# Fitting an antibody to an acidic helical surface

The site on phosphoribosyl-ATP pyrophosphatase considered here poses a problem of mixed chemistry. Its helices display many carboxylates, interspersed with lysines, aromatic rings and small nonpolar patches. A binder must cover the greasy parts while compensating the charged groups for any water it displaces.

Target sequence: MPEDDVLNRLMSEIHNKAAQLPEKSYTTHLIRGGVEKMGAKILEEAAEVVDAAEKSTASDNDHLVYEACDVLYHLWVLLGSRGVTVDDLRRELQRREGTSGLEEKASRKAPDAT

Starting antibody Fv: VH: QVQLVQSGAEVKKPGSSVKVSCKASGGSFSKKAISWVRQAPGQGLEYLGYIFPLFDFARYNQKFKGRVTITADKSTSTAYMELSSLRSEDTAVYYCARGISVSSPEPKRAYWGQGTMVTVSS VL: DVVMTQSPLSLPVTLGQPASISCRSSQSLADFFGRQLLYWFQQRPGQSPRRLIYKASNRDSGVPDRFSGSGSGTDFTLKISRVEAEDVGVYYCMQSLFGIPTFGQGTKLEIK

A model of the two together, with the target as the first chain:
Amino acid sequence: MPEDDVLNRLMSEIHNKAAQLPEKSYTTHLIRGGVEKMGAKILEEAAEVVDAAEKSTASDNDHLVYEACDVLYHLWVLLGSRGVTVDDLRRELQRREGTSGLEEKASRKAPDAT
Amino acid sequence: QVQLVQSGAEVKKPGSSVKVSCKASGGSFSKKAISWVRQAPGQGLEYLGYIFPLFDFARYNQKFKGRVTITADKSTSTAYMELSSLRSEDTAVYYCARGISVSSPEPKRAYWGQGTMVTVSS
Amino acid sequence: DVVMTQSPLSLPVTLGQPASISCRSSQSLADFFGRQLLYWFQQRPGQSPRRLIYKASNRDSGVPDRFSGSGSGTDFTLKISRVEAEDVGVYYCMQSLFGIPTFGQGTKLEIK
């Protein structure tokens, strides 16, 4: 199941750019700007997500999703510039699920296996 | 209809401060950046900085390092720009604006205040 | 520091003729997704500025279709297909990809 393929591919591309720092890359510019500049972009895009959420309806979230992907990209740049992987994020979220114990029964039911 | 109304013209002495207000009406105040832009007589546009009121998050043009402060009051839907240690070259019309740098794909208009003339003279 | 350079700075045009304004940035304005964070503004005499074009080529609501923006990377153009008397004013490009947005110097469009 490729449910996290594009997120992994994005992080891999950012790791590559952090290693190579290609001159004509916006990602390189963000990384060279440091945490302060990358952080400013994350906050700017988060505000756009909040604005988009007020305009969304239950049946039309396309704009909200569009803006959310800008947050994800800029967050991935900051994390990836520090060597963080998508698997690191999964492990931390799984750790939190383990301490709460809230998910075990949903994963054991197999009504969709038939 | 979004409308931005600014405070009136001011005459100031060098070394003093000015605080210009920008009251928004007709739309959600806190979700969009409020930008401050100035224009000296006969000159081009110069960006001072912006604020996202929702997060109380402001960014400033480094040219003004330490002299400009941008704030917002969500309860009154009003943004403020304060410029300290005024000089004669700070004489300009000061504009607030909303949506001028937003990269949203929506076909929306950017909105500008009417401008506030600030004159710095001895 | 991204420098925005407009040309020409003064543009006399005969009514009904096309006009073209160039804007060049010192760095590419393409973001990761290829979106060009370049904006065009019009300021008529005695008025506040008005945004015409966002993200290089998209007209704001209510902007006549005789205005068009184009370009990518470092080179951008605003075109007016047929200049009308109401188009007199100063036109500014602005980048919004890097740090605090920066404007070009402005291009003063005059009739003849």

All structures and binding outcomes here come from computation, and none has been measured. Residues are numbered sequentially along each chain rather than by an antibody convention, and binder residues are labelled VH or VL. Each mutant is made from and compared with the baseline, the best design so far.

## VL CDR1 and the VH loops

The first mutant combines VH E106V with VL F32Y. VH Glu106 rests against target His63, and VL Phe32 against target Leu10, Glu13 and Tyr73. The pair is predicted to be tolerated, with no clear gain, so the baseline stays. Both new side chains keep the same neighbours, suggesting that the contact with His63 needs no negative charge.

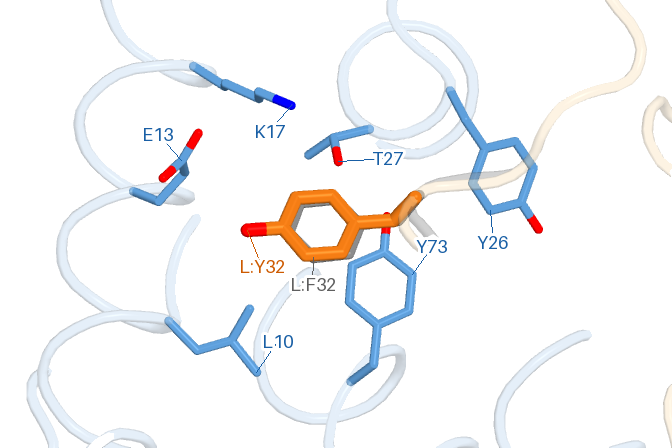
VL F32Y near target Leu10, Glu13 and Tyr73, with the old side chain gray, the new one orange and target residues blue. Throughout, dashed lines are the polar contacts of just the one model drawn; the text counts only contacts that most of the models share.

VL F33V/L97V shrinks two side chains that touch target Tyr73 and Tyr26, respectively. It comes out about level in the prediction and is not kept. VL Val97 still reaches Tyr26, while VL Val33 has no stable partner. VL Phe32 moves from target Leu10 and Glu13 to Tyr26, Asp70 and His74, which may offset the loss.

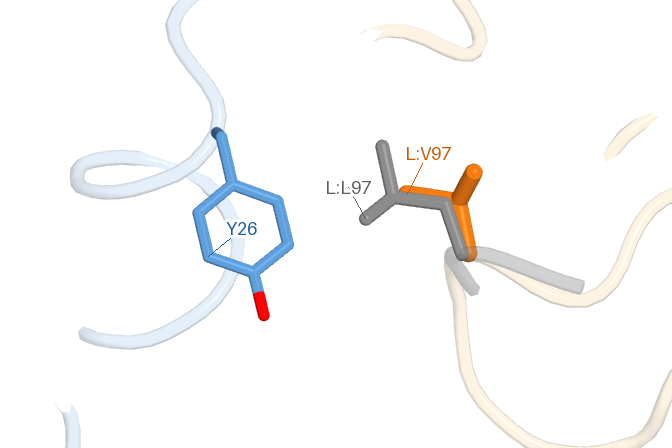
VL L97V beside target Tyr26.

VH K32Y/F52V replaces a lysine that forms salt bridges with target Glu48 and Asp51, close to Lys55, and a ring lying on target Glu44 and Ala47. This mutant is predicted to bind more weakly. Its placement is uncertain, so lost charge pairing and reduced packing are only candidate explanations.

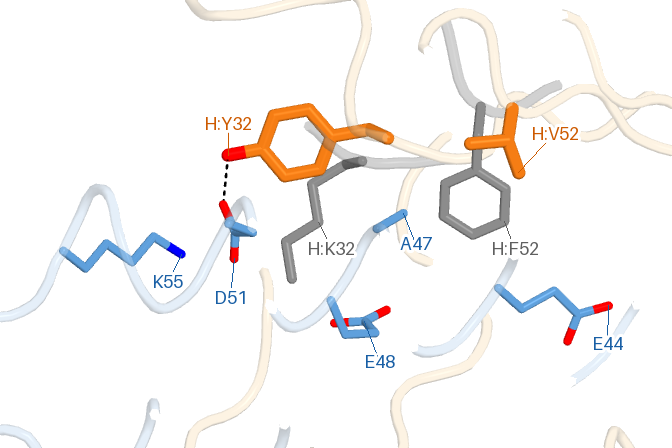
VH K32Y/F52V with target Glu44, Ala47, Glu48 and Asp51.

In VL D31W/F32V, the aspartate touching target Tyr26 grows, while the phenylalanine touching target Leu10, Glu13 and Tyr73 shrinks. The combination is predicted to be severely damaging. No reliable pose emerges; the tryptophan may crowd the loop, the valine may leave a gap, or both.

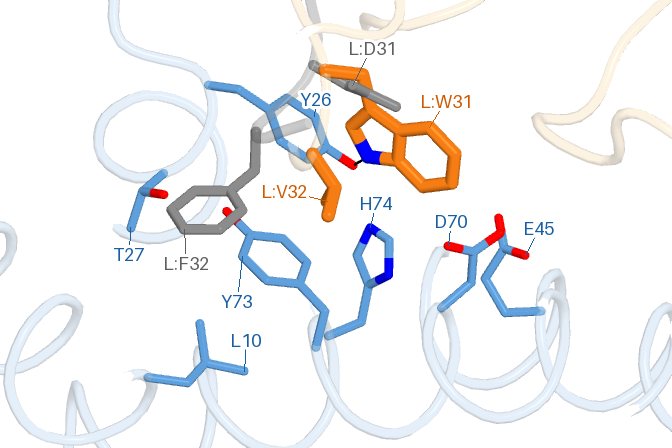
VL D31W/F32V near target Leu10, Tyr26, Asp70 and Tyr73.

VH F57I with VL F32M removes that same VL ring and a VH ring resting on target Ala40 and Leu43. The mutant comes out behind in the prediction, without a dependable pose. Both replacements are nonpolar, which hints that shape matters at one or both positions. The starting design remains the baseline.

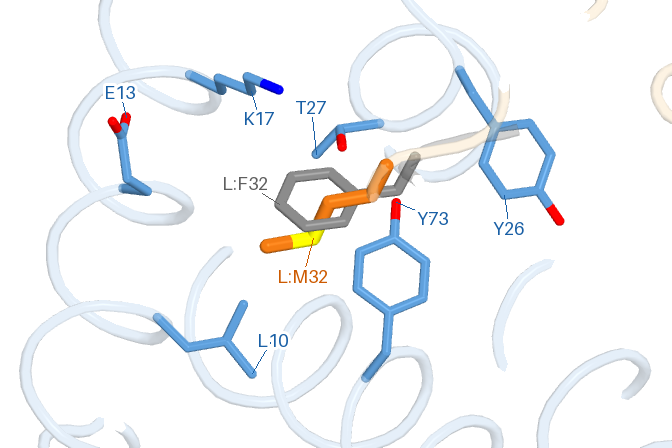
VL F32M with target Leu10, Glu13 and Tyr73.

VH S28L/P105E alters a serine that grazes target Glu54 and a proline set against target His63 and Tyr66. Predicted binding is about the same, and neither edit is kept. VH Glu105 packs against and hydrogen-bonds to Tyr66, perhaps balancing the lost bond from VH Ser104 to His63. VH Leu28 makes no lasting contact.

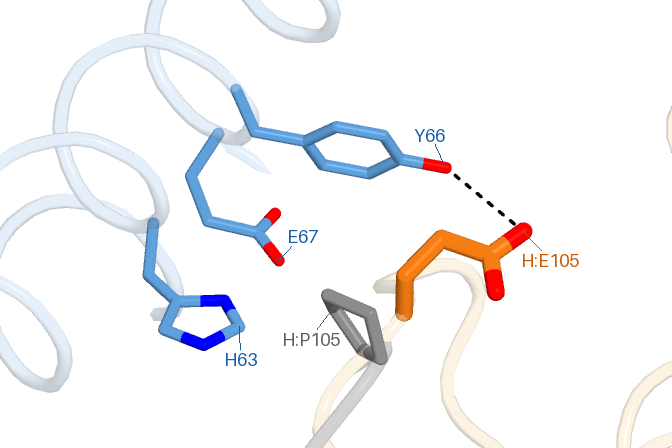
VH P105E beside target His63, Tyr66 and Glu67.

## The Glu44 helix and the surface around Asp70

Next is VH K31T/F52L. The lysine lies over target Val50 and Asp51 and pairs with Glu54; the phenylalanine covers target Glu44 and Ala47. The mutant is predicted to bind more tightly and becomes the baseline. VH Thr31 still touches Val50 and Asp51, trading the salt bridge for a hydrogen bond to Asp51, while VH Leu52 settles on target Leu43 and Glu44. These smaller side chains may fit the helix more closely, though their contributions cannot be separated.

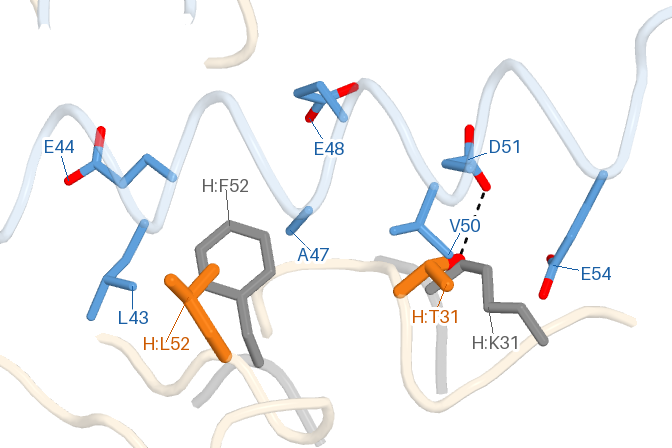
VH K31T/F52L along target Leu43, Glu44, Val50, Asp51 and Glu54.

VL F32Y/F33I changes adjacent rings that both touch target Tyr73, the first also reaching Leu10 and Glu13. The pair is predicted to be advantageous and is carried forward. VL Tyr32 now lies against target Tyr26 and Tyr73 and hydrogen-bonds to Asp70, while VL Ile33 only brushes Tyr66. VH Ser103 and Ser104 gain hydrogen bonds to target Glu45 and Glu67. The same tyrosine made no Asp70 bond in the first mutant, so a smaller neighbour probably lets it reposition.

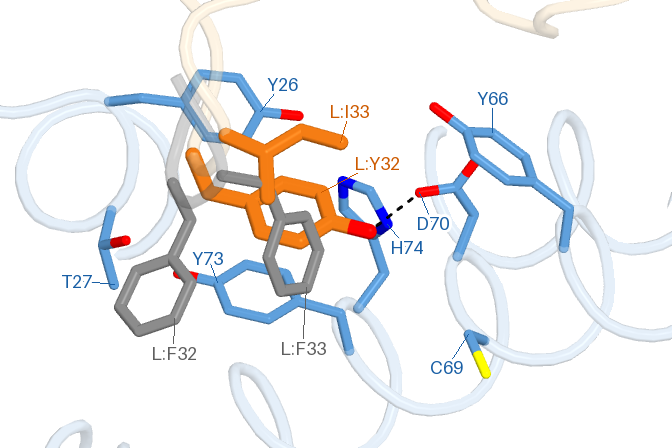
VL F32Y/F33I among target Tyr26, Tyr66, Asp70 and Tyr73.

VH S103Y with VL Y32V replaces the residues now bonded to target Glu45 and Asp70. This mutant is predicted to bind far worse and cannot be placed with confidence. Losing those bonds could explain it, as could the added VH bulk or the missing VL ring.

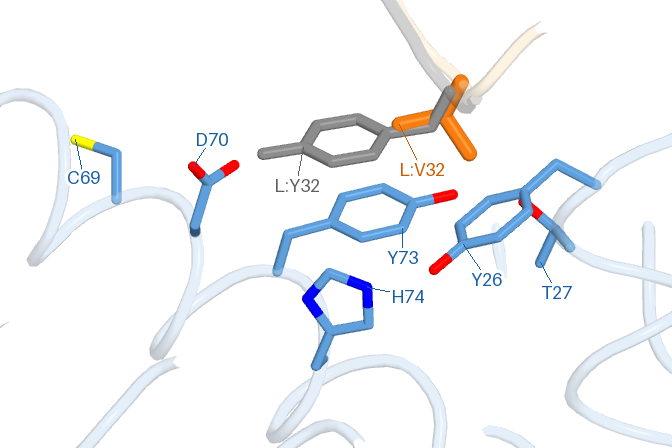
VL Y32V, laid onto the baseline pose, near target Tyr26, Asp70 and Tyr73.

VH P105V/K108R edits the proline on target His63 and Tyr66 and a lysine that, in this baseline, pairs with target Glu48 and Asp51 near Lys55. The prediction is essentially unchanged, so the baseline holds. VH Val105 preserves the packing, but VH Arg108 has no stable contact. Those salt bridges may be worth little beside a repelling lysine.

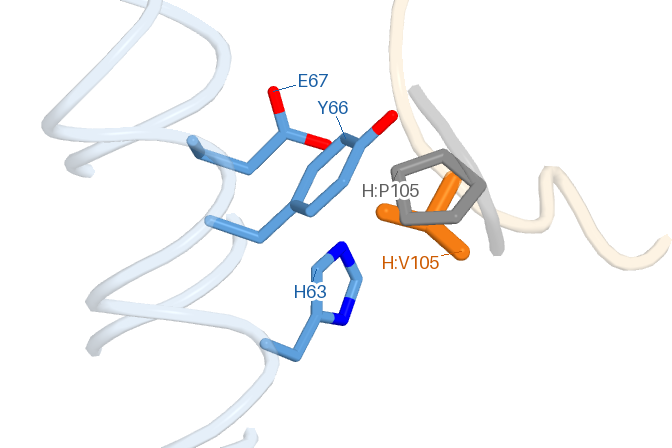
VH P105V with target His63, Tyr66 and Glu67.

VL Y32F/R35E changes two partners of target Asp70: the hydrogen-bonding tyrosine and a salt-bridging arginine that also bonds to target Tyr66. It comes out far behind in the prediction. The ring stays packed and VL Glu35 still bonds to Tyr66, but both polar links to Asp70 vanish, as do VH Ser103's bond to target Glu45 and VH Lys108's bridge to Asp51. Stripping a carboxylate of partners and placing another acid nearby is probably costly.

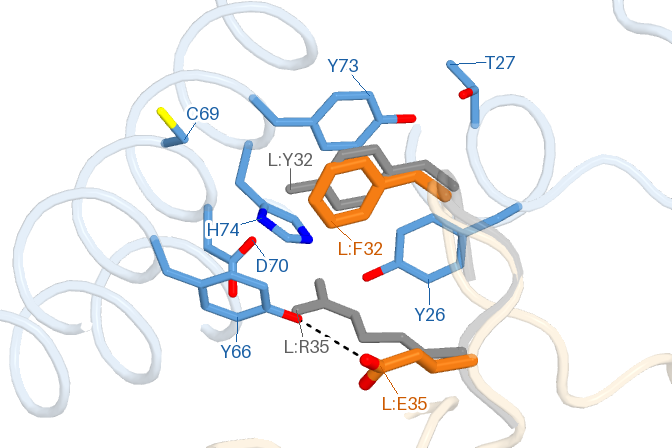
VL Y32F/R35E around target Tyr26, Tyr66, Asp70 and Tyr73.

VH V102F with VL I33F puts rings in place of a valine with no stable contact and the isoleucine that grazes target Tyr66. The mutant is predicted to bind more weakly. The new VH and VL rings reach target Glu44 and Tyr73, respectively, and VH Arg59 gains a salt bridge to Glu44. However, VL Tyr32 turns toward target Leu10, leaving Tyr26 and Asp70. This supports the idea that a ring at VL position 33 displaces a more valuable neighbour.

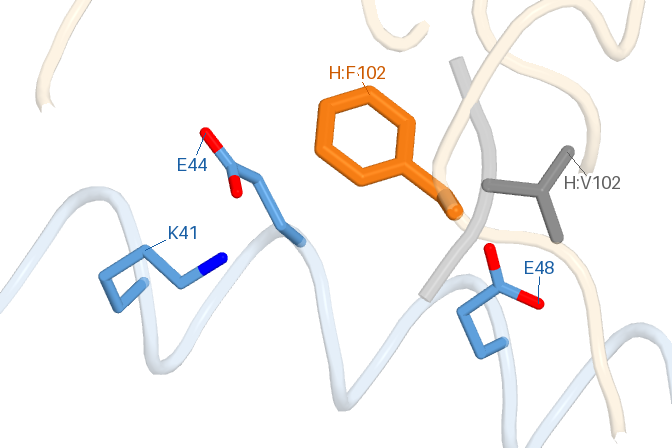
VH V102F near target Lys41, Glu44 and Glu48.

VH T31R with VL D31F enlarges both the threonine bonded to target Asp51 and an aspartate lightly touching target Tyr26. The edits are predicted to be strongly damaging, and no trustworthy pose results. Arginine might seem suited to an acidic helix, but crowding at either position could outweigh any attraction.

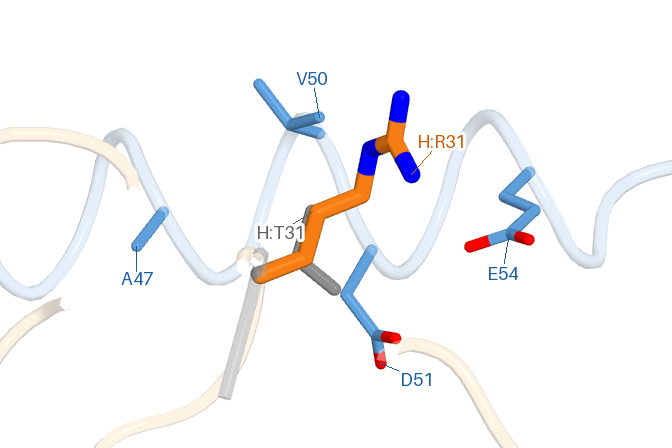
VH T31R beside target Val50, Asp51 and Glu54.

VH L52Q/R59G changes the leucine on target Leu43 and Glu44 and the arginine on target Ala40. Predicted binding is worse, and the baseline stands. VH Gln52 touches target Ala47 instead, VH Gly59 loses contact, and VH Tyr50 stops packing against Glu44. Thinner nonpolar cover over this helix is a likely cause.

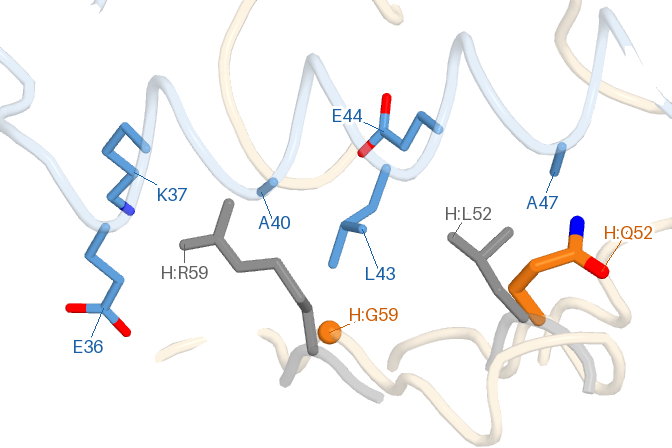
VH L52Q/R59G with target Ala40, Leu43, Glu44 and Ala47.

## The CDR3 loops and the surfaces at His29 and Tyr66

VH G99D with VL F98L replaces a glycine lacking any stable target contact and a phenylalanine on target Tyr26 and His29. The mutant comes out ahead in the prediction and becomes the baseline. VL Leu98 keeps both partners and adds target Leu30 and Lys41, suggesting that a branched side chain nests better than a flat ring. VH Asp99 does not engage the target, so contacts cannot explain any part it plays.

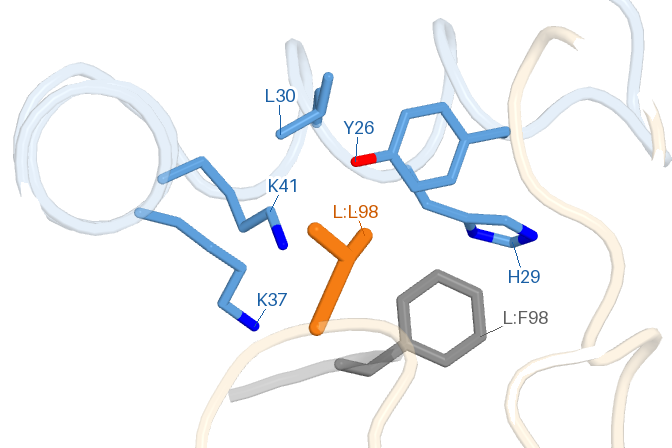
VL F98L among target Tyr26, His29, Leu30 and Lys41.

VH L54Y with VL R35F alters a leucine on target Val50 and the arginine linked to target Tyr66 and Asp70. The pair is predicted to be damaging and is set aside. VH Tyr54 still meets Val50, whereas VL Phe35 leans on Tyr66 with neither polar link. The missing Asp70 salt bridge is again a plausible reason.

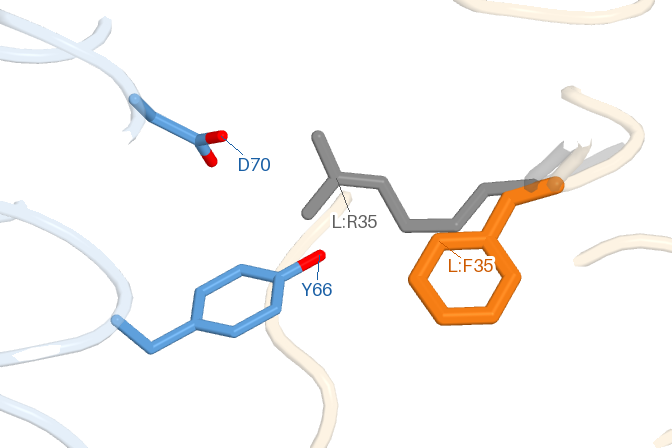
VL R35F beside target Tyr66 and Asp70.

VL Q27Y/L98M replaces a glutamine that skims target His29 and the leucine nestled among target Tyr26, His29, Leu30 and Lys41. The edits are predicted to be tolerated but leave the baseline unchanged. VL Tyr27 packs against His29, possibly compensating for VL Met98, which retains His29 alone.

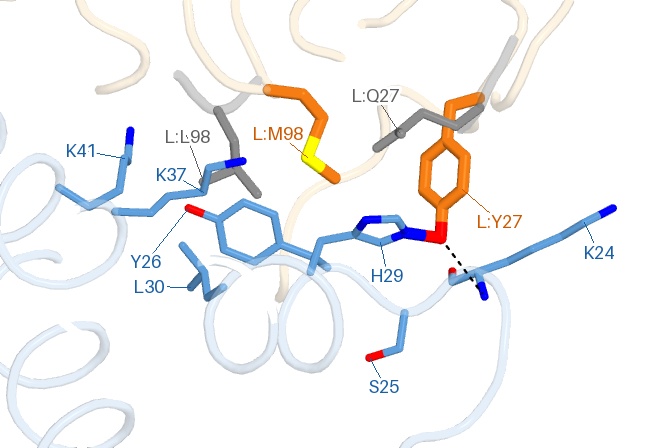
VL Q27Y/L98M near target Tyr26, His29, Leu30 and Lys41.

## The interface as a whole

The best design in the series carries VH K31T/F52L/G99D and VL F32Y/F33I/F98L. It is predicted to bind far better than the start, and its interface is modelled with confidence.

Final sequence: VH: QVQLVQSGAEVKKPGSSVKVSCKASGGSFSTKAISWVRQAPGQGLEYLGYILPLFDFARYNQKFKGRVTITADKSTSTAYMELSSLRSEDTAVYYCARDISVSSPEPKRAYWGQGTMVTVSS VL: DVVMTQSPLSLPVTLGQPASISCRSSQSLADYIGRQLLYWFQQRPGQSPRRLIYKASNRDSGVPDRFSGSGSGTDFTLKISRVEAEDVGVYYCMQSLLGIPTFGQGTKLEIK

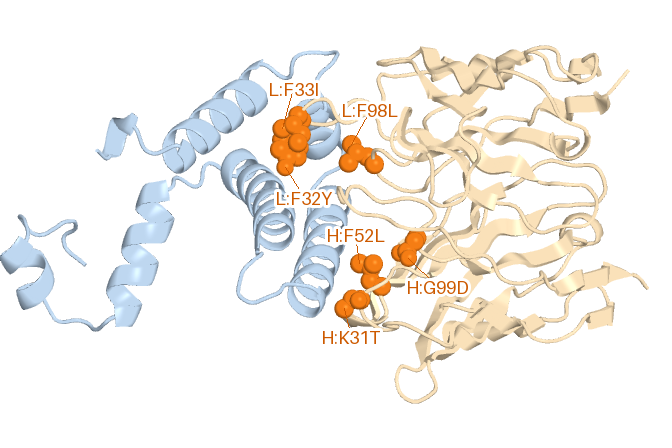
The final complex, with the target pale blue, the binder pale orange and side chains that differ from the start as orange spheres.

Along the target helix from Ala40 to Glu54, the predictions favor nonpolar cover from VH Leu52, Leu54, Phe55 and Phe57, bordered by polar partners: VH Thr31 and Lys32 for target Asp51, and VH Tyr50 and Ser103 for target Glu44 and Glu45. At target Asp70 they favor an aromatic hydrogen-bond donor, VL Tyr32, beside a smaller neighbour, together with the positive charge of VL Arg35. Near target His29, the preferred design uses a branched nonpolar residue, VL Leu98.

VH positions 105, 106 and 108 appear permissive. Because edits come in pairs, individual warnings remain inferences, but the predictions argue against aromatic bulk at VL positions 31 and 33, removing the ring at VL 32, losing the positive charge at VL 35, and thinning the VH CDR2 packing. Added contacts appear to help little when they cost target Asp70 a polar partner.